Target, a cyclic nucleotide-binding domain protein from Variovorax: MYLHTLVGGLPHAERAALVQASELRSYGCDETVLATGEWTDRLYCVASGLLRVVVQGRSSSGDVTTDLIRQDEFFLGPSLSESRYRARQTLVAAQPSSVYLVPVSAMRGLCEQHPQVAVKLLGAAIKRMSAMRGQLRRDAVPALCS

Starting design, a 66-residue minibinder: MTLLEQFEAYIARVRREPRLTREIIRDLIIQSFRYLERLGDRGASDAEKQRLHALASPQFYRAAAQ

Computed backbone of the complex, before any changes:
């Protein structure tokens, strides 16, 4: 795993330690990576493939895709304020994907040692929130699993 | 003050710090992600999203680039 946009300037030993603390998992098309309501102590970084962020539609039976998480991007979840959090959104593989499950505690520790990582991570989280839509247009969500 | 105004004020205070110590960085991560969680739960208007975008760019990178 090389989270090059967040950690690219760090010494090899620091990057290797983060990778060593992380688990790499494979997901098939339409497989759930993280379910709403699930407790987790991990951040999710796409090594390959594509994830979509899904929320329950208000009054309809359909789920709504509100965001896409691409290679080398993180799903940051709702909080890094604690070492674990309850998922408020569901992550689903939009195509066959490999995902690093990065411990929140490891990322927080790295941020405390390297301020530039903290700033980049927070910037990425803010940018993702500012770009989020109530519903993505149909042509913006790839139909890769049909 | 609105939730977004509170977050903006917090970041302005962090930006005035002459140095980002470990303690300041710990607090920055904790508080900022709490603000983001609350803003996400409430929802943000297009105008608020623009203010959030501006908040991410120059203020954070200036302090860390030192």
């Amino acid at each position: 795993m090389y989270l090059h946009t967040l950690v690219g300037g760090l010494p090899h030993a620091e990057r290797a330690a983060l990778v060593q603390a992380s688990e790499l998992r494979s997901y098939g098309c339409d497989e759930t990576v993280l379910a709403t309501g699930e407790w987790t102590d991990r951040l999710y970084c796409v090594a390959s493939g594509l994830l979509r962020v899904v929320v329950q539609g208000r009054s309809s039976s359909g789920d709504v895709t509100t965001d896409l998480i691409r290679q080398d991007e993180f799903f940051l979840g709702p909080s890094l304020s604690e070492s674990r959090y309850r998922a408020r959104q569901t992550l689903v593989a939009a195509q066959p994907s490999s995902v690093y499950l990065v411990p929140v505690s490891a990322m927080r520790g790295l941020c405390e040692q390297h301020p530039q990582v903290a700033v980049k991570l927070l910037g990425a989280a803010i940018k993702r929130m500012s770009a989020m839509r109530g519903q993505l247009r149909r042509d913006a969500v790839p139909a890769l699993c049909s | 003050m609105t939730l977004l105004e509170q977050f903006e004020a917090y970041i302005a205070r962090v930006r005035r710090e002459p140095r980002l110590t470990r303690e300041i960085i710990r607090d920055l991560i904790i508080q900022s992600f709490r603000y983001l969680e609350r803003l996400g739960d409430r929802g943000a208007s297009d105008a608020e999203k623009q203010r959030l975008h501006a908040l991410a760019s120059p203020q954070f990178y200036r302090a860390a680039a030192q």

The site was a mostly helical stretch of the target from R108 to R133, together with loop residues S79, L80, S81 and R88. Hydrophobic side chains, including V119, L122, I126 and M129, lay between charged ends. The binder faced it with helices 2 and 3. All structures and outcomes here are model predictions, and none was tested experimentally. Replacements always refer to the binder, and each mutant was built from and compared with the running best.

## Mutant 1: L28W, E37R

In helix 2, L28 had touched target L122, while E37 had contacted target P78 and formed a salt bridge with R88. The variant's predicted grip on the target tightened, and it became the running best.

W28 made no steady contact, and R37 put a positive charge beside target R88, so neither explained the gain directly. The pose shifted, however, letting binder R22 pair with target E112 and binder F33 reach target L121, which may have outweighed the losses.

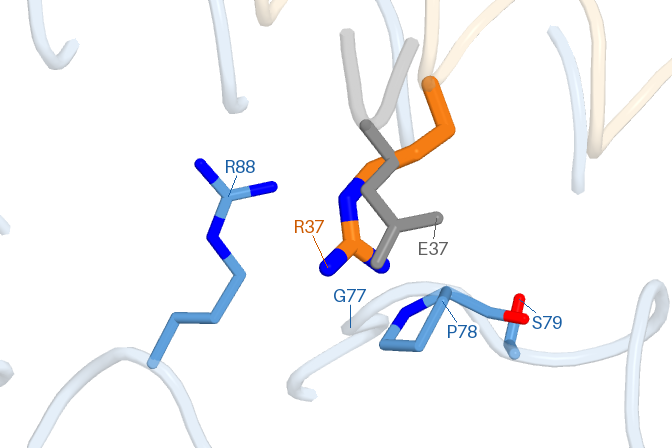
E37R near target P78, S79 and R88, with the old side chain gray, the new one orange and target residues blue. In every panel, a dashed line is a polar contact in that particular model; the description keeps to bonds found in a majority of the models.

## Mutant 2: I29Y, I30M, G43D

In helix 2, I29 had rested against target L80, C111 and E112, and I30 against S81 and R108. Loop residue G43 had no steady partner. In a word, the prediction was worse, and by a wide margin.

No reliable complex emerged. Tyrosine may have fitted poorly at position 29, or the loop may have needed glycine's flexibility.

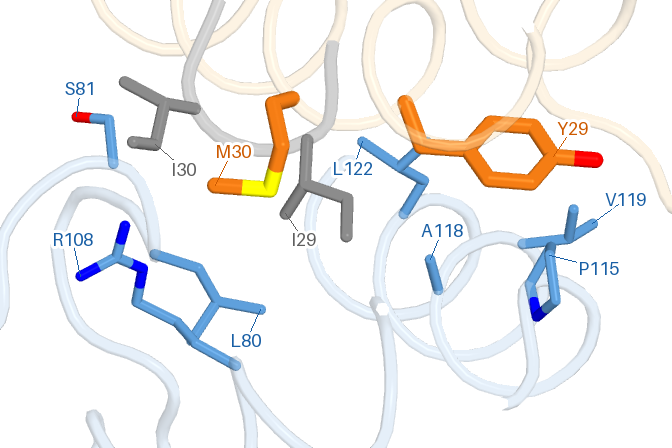
I29Y and I30M near target L80, S81 and R108.

## Mutant 3: L36A, K49R

L36 in helix 2 had covered target L122, I126 and M129, and K49 in helix 3 had touched the latter two. The variant was dropped, with much weaker predicted binding.

R49 added a hydrogen bond to target S130, but A36 only grazed L122 and M129. The loss of hydrophobic packing probably outweighed the polar gain.

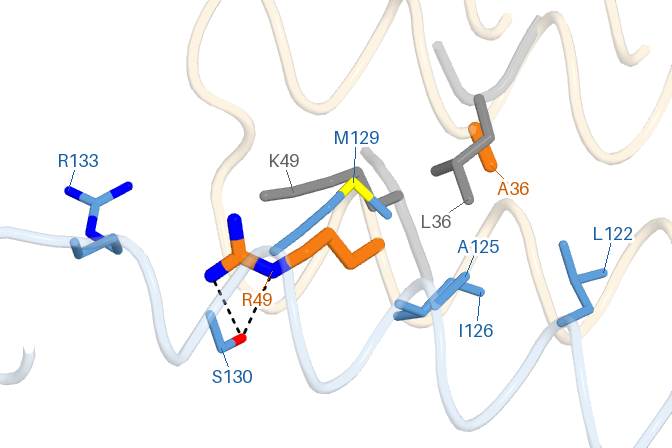
K49R and L36A near target L122, I126, M129 and S130.

## Mutant 4: R26S, I29N, R37N

Along helix 2, R26 had contacted target E112, I29 had met L80, C111 and E112, and R37 had lain against P78 and R88. In the model, these replacements left the binder far worse at binding.

Its placement became uncertain. Putting polar asparagine against a partly hydrophobic surface at position 29 was one plausible cause.

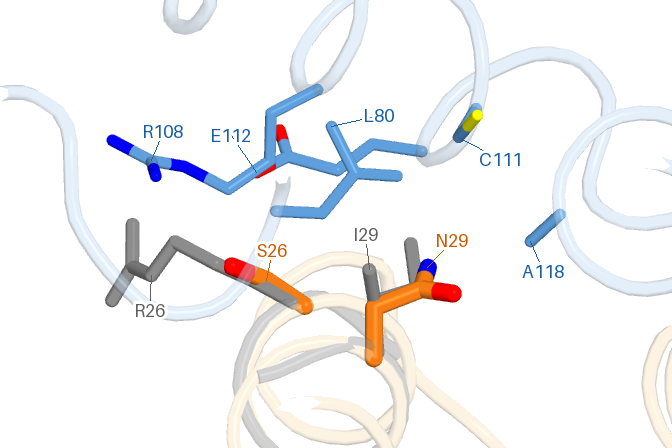
I29N and R26S, overlaid on the earlier pose, near target L80, C111 and E112.

## Mutant 5: K49L, H53F, F60V

In helix 3, K49 had touched target I126 and M129, and F60 had met P115, A118 and V119. H53 had contacted target L122 and I126 and hydrogen-bonded to the V119 backbone. The modelled grip tightened, and this mutant became the running best.

F53 spread across target V119, L122, G123 and I126, L49 touched M129, and V60 met P115, Q116 and V119. Binder W28 now reached target P115, A118 and V119. Nonpolar side chains probably suited this hydrophobic face better, although no replacement was tested alone.

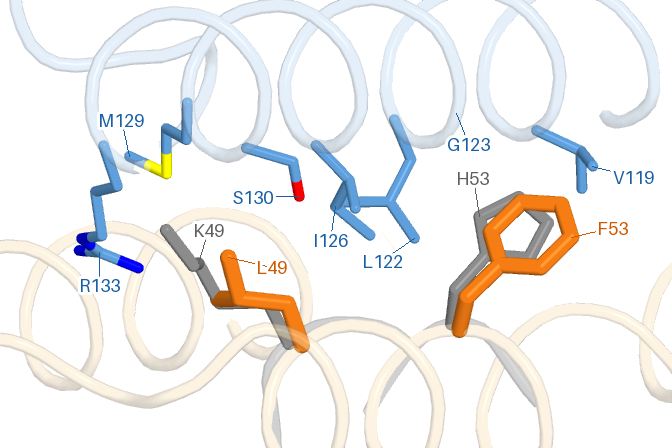
H53F and K49L near target V119, L122, G123, I126 and M129.

## Mutant 6: I29V, A56F, S57I

I29 in helix 2 had packed against target C111, E112 and A118. In helix 3, A56 and S57 had only brushed target L122 and V119, respectively. The predicted result could be summed up as far worse.

The model found no dependable pose. Valine may have underfilled its space, or the larger helix 3 residues may have crowded the interface.

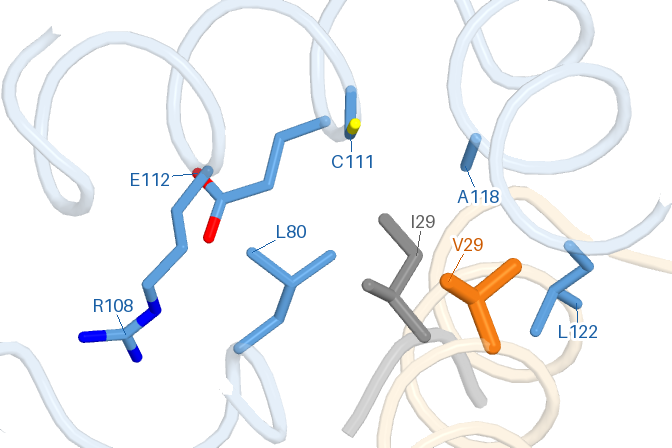
I29V near target C111, E112 and A118.

## Mutant 7: I29W, V60F

I29 in helix 2 had contacted target C111, E112 and A118, and V60 in helix 3 had contacted P115, Q116 and V119. This variant was set aside, as it was predicted to bind less well.

W29 exchanged target E112 for R108, and F60 kept valine's partners. Binder R22 lost its packing on target E112, and binder W28 lost A118, suggesting that the added bulk disturbed neighbouring side chains.

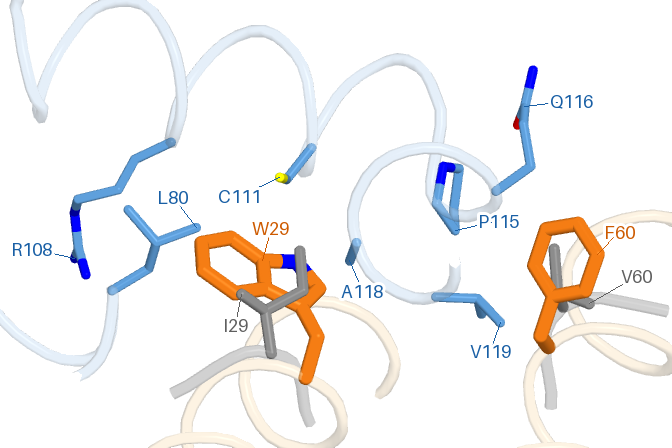
I29W and V60F near target R108, C111, P115, A118 and V119.

## Mutant 8: F33Y, G40Y, G43A

F33 in helix 2 had sat among target S79, L80, L121 and L122. G40, in the same helix, had grazed target M129, and loop residue G43 had grazed R133. The replacements appeared to leave the modelled binder much poorer at binding.

No convincing pose remained. A hydroxyl may have been unwelcome among the leucines, or the glycine positions may have lacked room for side chains.

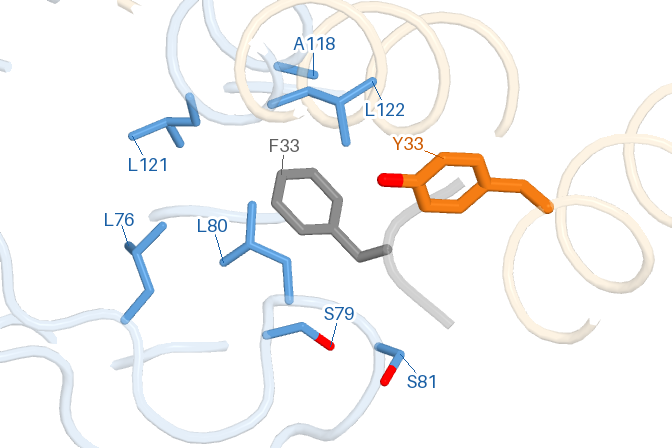
F33Y, overlaid on the earlier pose, near target S79, L80, L121 and L122.

## Mutant 9: R26D, D41Q, V60F

In helix 2, R26 had formed a salt bridge with target E112, despite lying near R108, and D41 had formed one with R88. V60 in helix 3 had touched target P115, Q116 and V119. The computed grip loosened sharply.

D26 set a negative charge beside target E112, Q41 scarcely reached R88, and binder R22 also lost its bridge to E112. F60 touched target P115 and V119, while binder W28 lost A118 and V119. The broken charge pairing was the likeliest cause.

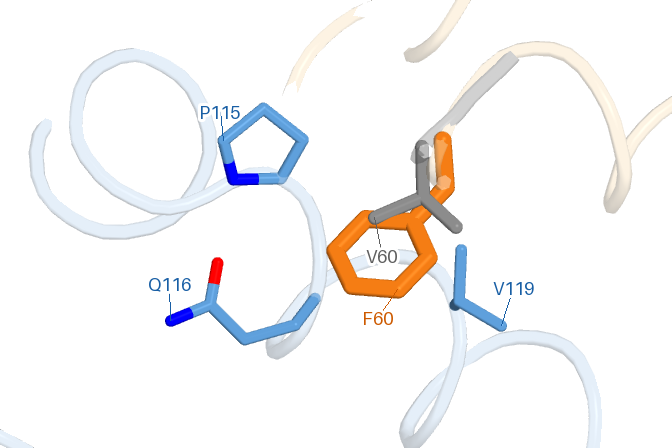
V60F near target P115, Q116 and V119.

## Mutant 10: I25W, D46L, V60H

I25 in helix 2 had contacted target E112 and P115. In helix 3, D46 had hydrogen-bonded to target S130, and V60 had met P115, Q116 and V119. Put briefly, predicted binding was much worse.

W25 retained only P115, L46 could not make the hydrogen bond, and H60 had no steady partner. A new backbone hydrogen bond from binder G43 to target R133 apparently failed to compensate.

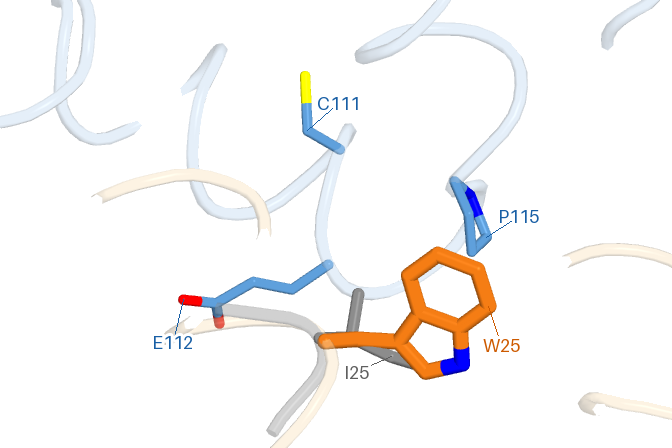
I25W near target C111, E112 and P115.

## Mutant 11: I30M, Q50V

I30 in helix 2 had rested on target S81, and Q50 in helix 3 had lightly touched I126. The variant was rejected, with weaker predicted binding.

M30 kept S81, V50 made no steady contact, and binder I29 lost target E112. These small changes did not clearly explain the decline.

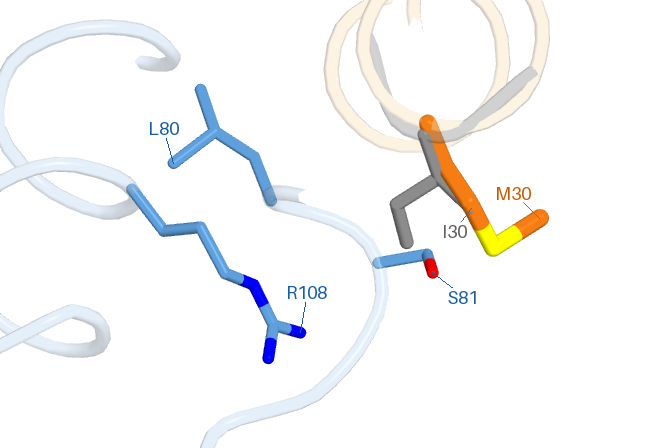
I30M near target L80, S81 and R108.

## Mutant 12: L36R, F53W

L36 in helix 2 had covered target L122, I126 and M129, and F53 in helix 3 had spanned V119, L122, G123 and I126. In the model, the pair left the binder far less able to bind.

Both positions kept their partners, with R36 adding target A125 and W53 hydrogen-bonding to the V119 backbone. The contacts alone therefore did not explain the result, but burying arginine's charge against a hydrophobic surface was probably costly.

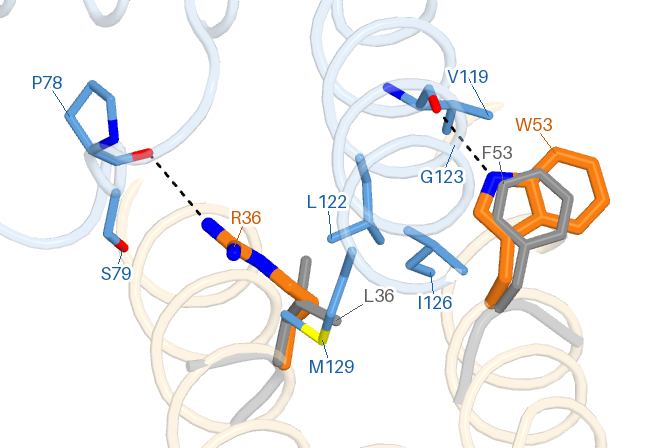
L36R and F53W near target V119, L122, I126 and M129.

## Mutant 13: R22F, D41E, S57L

In helix 2, R22 and D41 had formed salt bridges with target E112 and R88, respectively. S57 in helix 3 had brushed target V119. The predicted grip slackened greatly.

The binder could not be placed with confidence. Phenylalanine could not reproduce arginine's charge pairing, and the longer glutamate may have misaligned the other bridge.

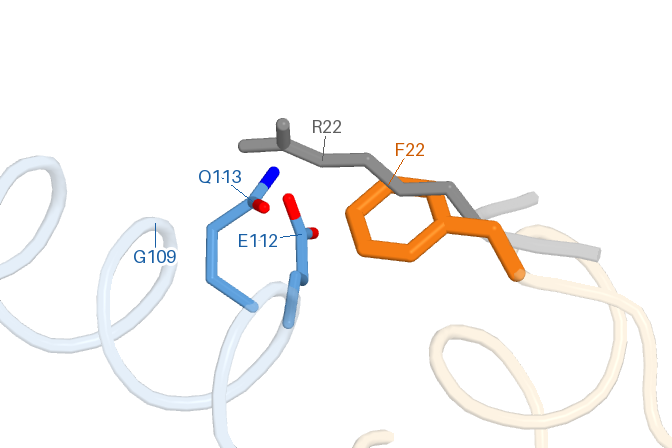
R22F near target G109, E112 and Q113.

## Mutant 14: L49K, R51E, F53L

In helix 3, L49 had touched target M129, R51 had no steady partner, and F53 had spanned V119, L122, G123 and I126. The short verdict from the model was far worse.

No reliable pose was obtained. Lysine had been tolerated at position 49 earlier, so suspicion fell more on the lost ring at 53 or the charge reversal at 51.

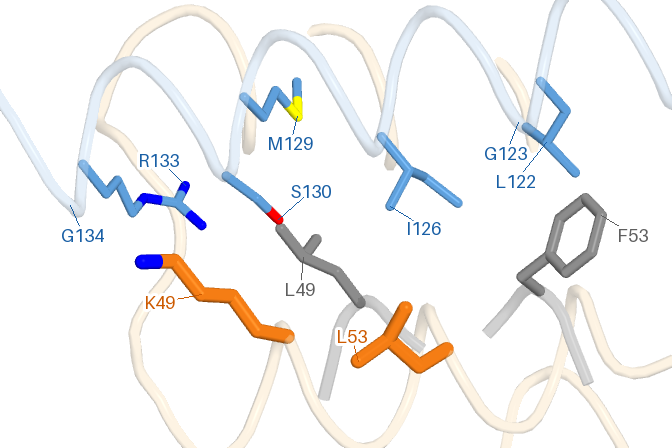
F53L and L49K, overlaid on the earlier pose, near target L122, I126 and M129.

## Mutant 15: R34H, L49H

R34 in helix 2 had skimmed target S79 and S81, and L49 in helix 3 had packed against M129. The variant was discarded, being predicted to bind more weakly.

H34 skimmed only S79, H49 contacted target I126 and M129, and binder W28 lost P115. The more polar histidine may have suited those hydrophobic partners less well than leucine.

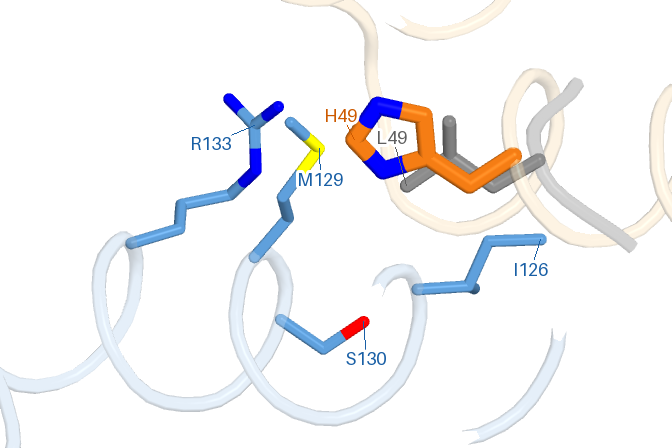
L49H near target I126, M129 and S130.

## Mutant 16: R22N, L36K, L52V

In helix 2, R22 had paired with target E112, and L36 had covered L122, I126 and M129. L52 in helix 3 had touched target L122. These changes appeared to leave the binder much worse at binding in the model.

Its position on the target was unresolved. Removing a salt-bridging arginine while adding charge to the hydrophobic centre probably contributed.

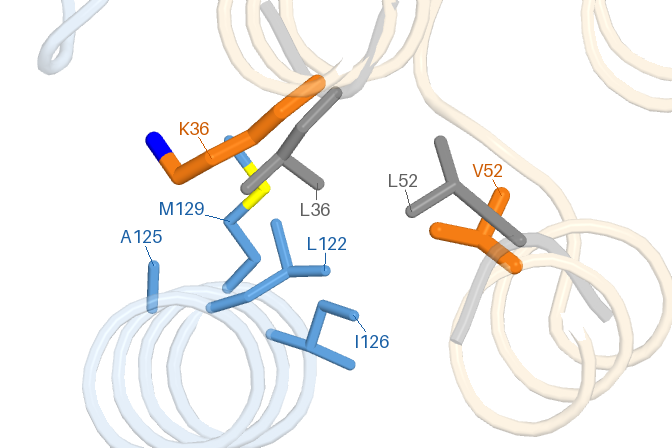
L36K and L52V, overlaid on the earlier pose, near target L122, I126 and M129.

## Mutant 17: W28L, S57A, V60F

W28 in helix 2 had contacted target P115, A118 and V119. In helix 3, S57 had grazed target V119, and V60 had met P115, Q116 and V119. The predicted grip tightened, making this mutant the running best.

L28 had no steady contact, A57 still grazed V119, and F60 settled on A118 and V119. Binder Y61 and A64 gained target V119 and P115, respectively. W28 and F60 may have competed for one patch, since W28 had lacked contact with A118 whenever F60 was present.

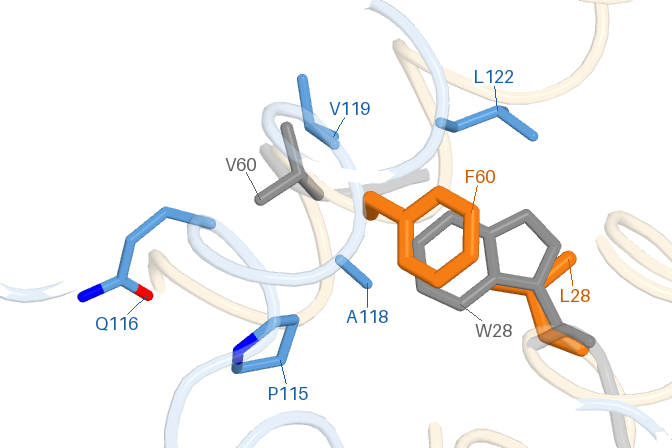
V60F and W28L near target P115, A118 and V119.

## Mutant 18: R26H, F33L, A57I

In helix 2, R26 had formed a salt bridge with target E112, and F33 had sat among S79, L80, L121 and L122. A57 in helix 3 had grazed target V119. In a word, the prediction was worse, markedly so.

H26 made only a hydrogen bond and packing contact with E112, L33 lost S79 and L121, and I57 gained nothing. Binder I25 also lost target E112 and P115. Weaker charge pairing and a less well filled pocket were both plausible causes.

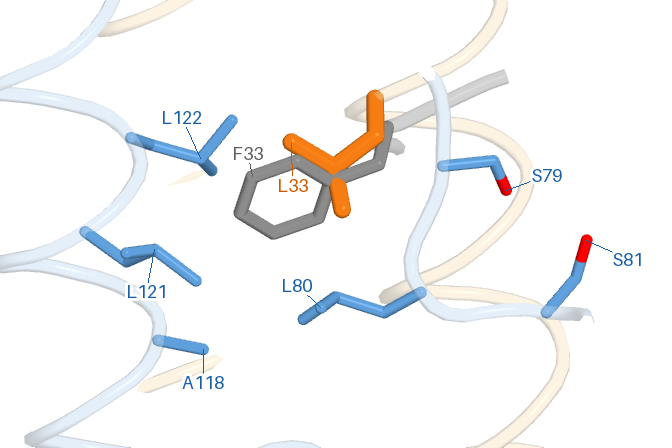
F33L near target S79, L80, L121 and L122.

## What the predictions favored

Mutant 17 was the best design overall, with a confidently modelled interface and far better predicted binding than the start. Positions 28 and 60 had reverted, leaving E37R, K49L, H53F and S57A as the net replacements.

Final design: MTLLEQFEAYIARVRREPRLTREIIRDLIIQSFRYLRRLGDRGASDAELQRLFALAAPQFYRAAAQ

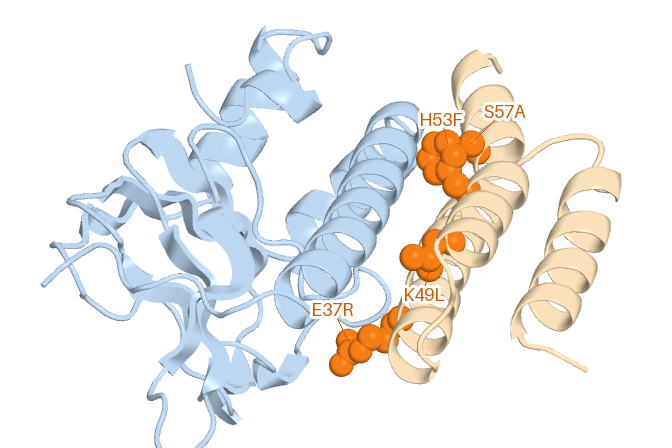
The final complex, with the target pale blue, the binder pale orange and side chains that differ from the start as orange spheres.

The predictions favored a hydrophobic centre, although every mutant combined replacements, so individual preferences remained inferences. In binder helix 2, this meant isoleucine at 29 against target L80 and C111, phenylalanine at 33 among L80, L121 and L122, and leucine at 36 over I126 and M129. In helix 3, it meant leucine at 49 on target I126 and M129, phenylalanine at 53 across V119 to I126, and phenylalanine at 60 on A118 and V119, apparently best paired with leucine at 28.

At the edges, the predictions favored complementary charges: binder R22 and R26 against target E112, binder D41 against target R88, and binder D46 against target R133 and S130. Binder R37 persisted beside target R88, but was never shown to help on its own. The changes to avoid were those that shrank or charged position 36, resized 29 or 33, put bulky residues at 57, or removed the edge salt bridges.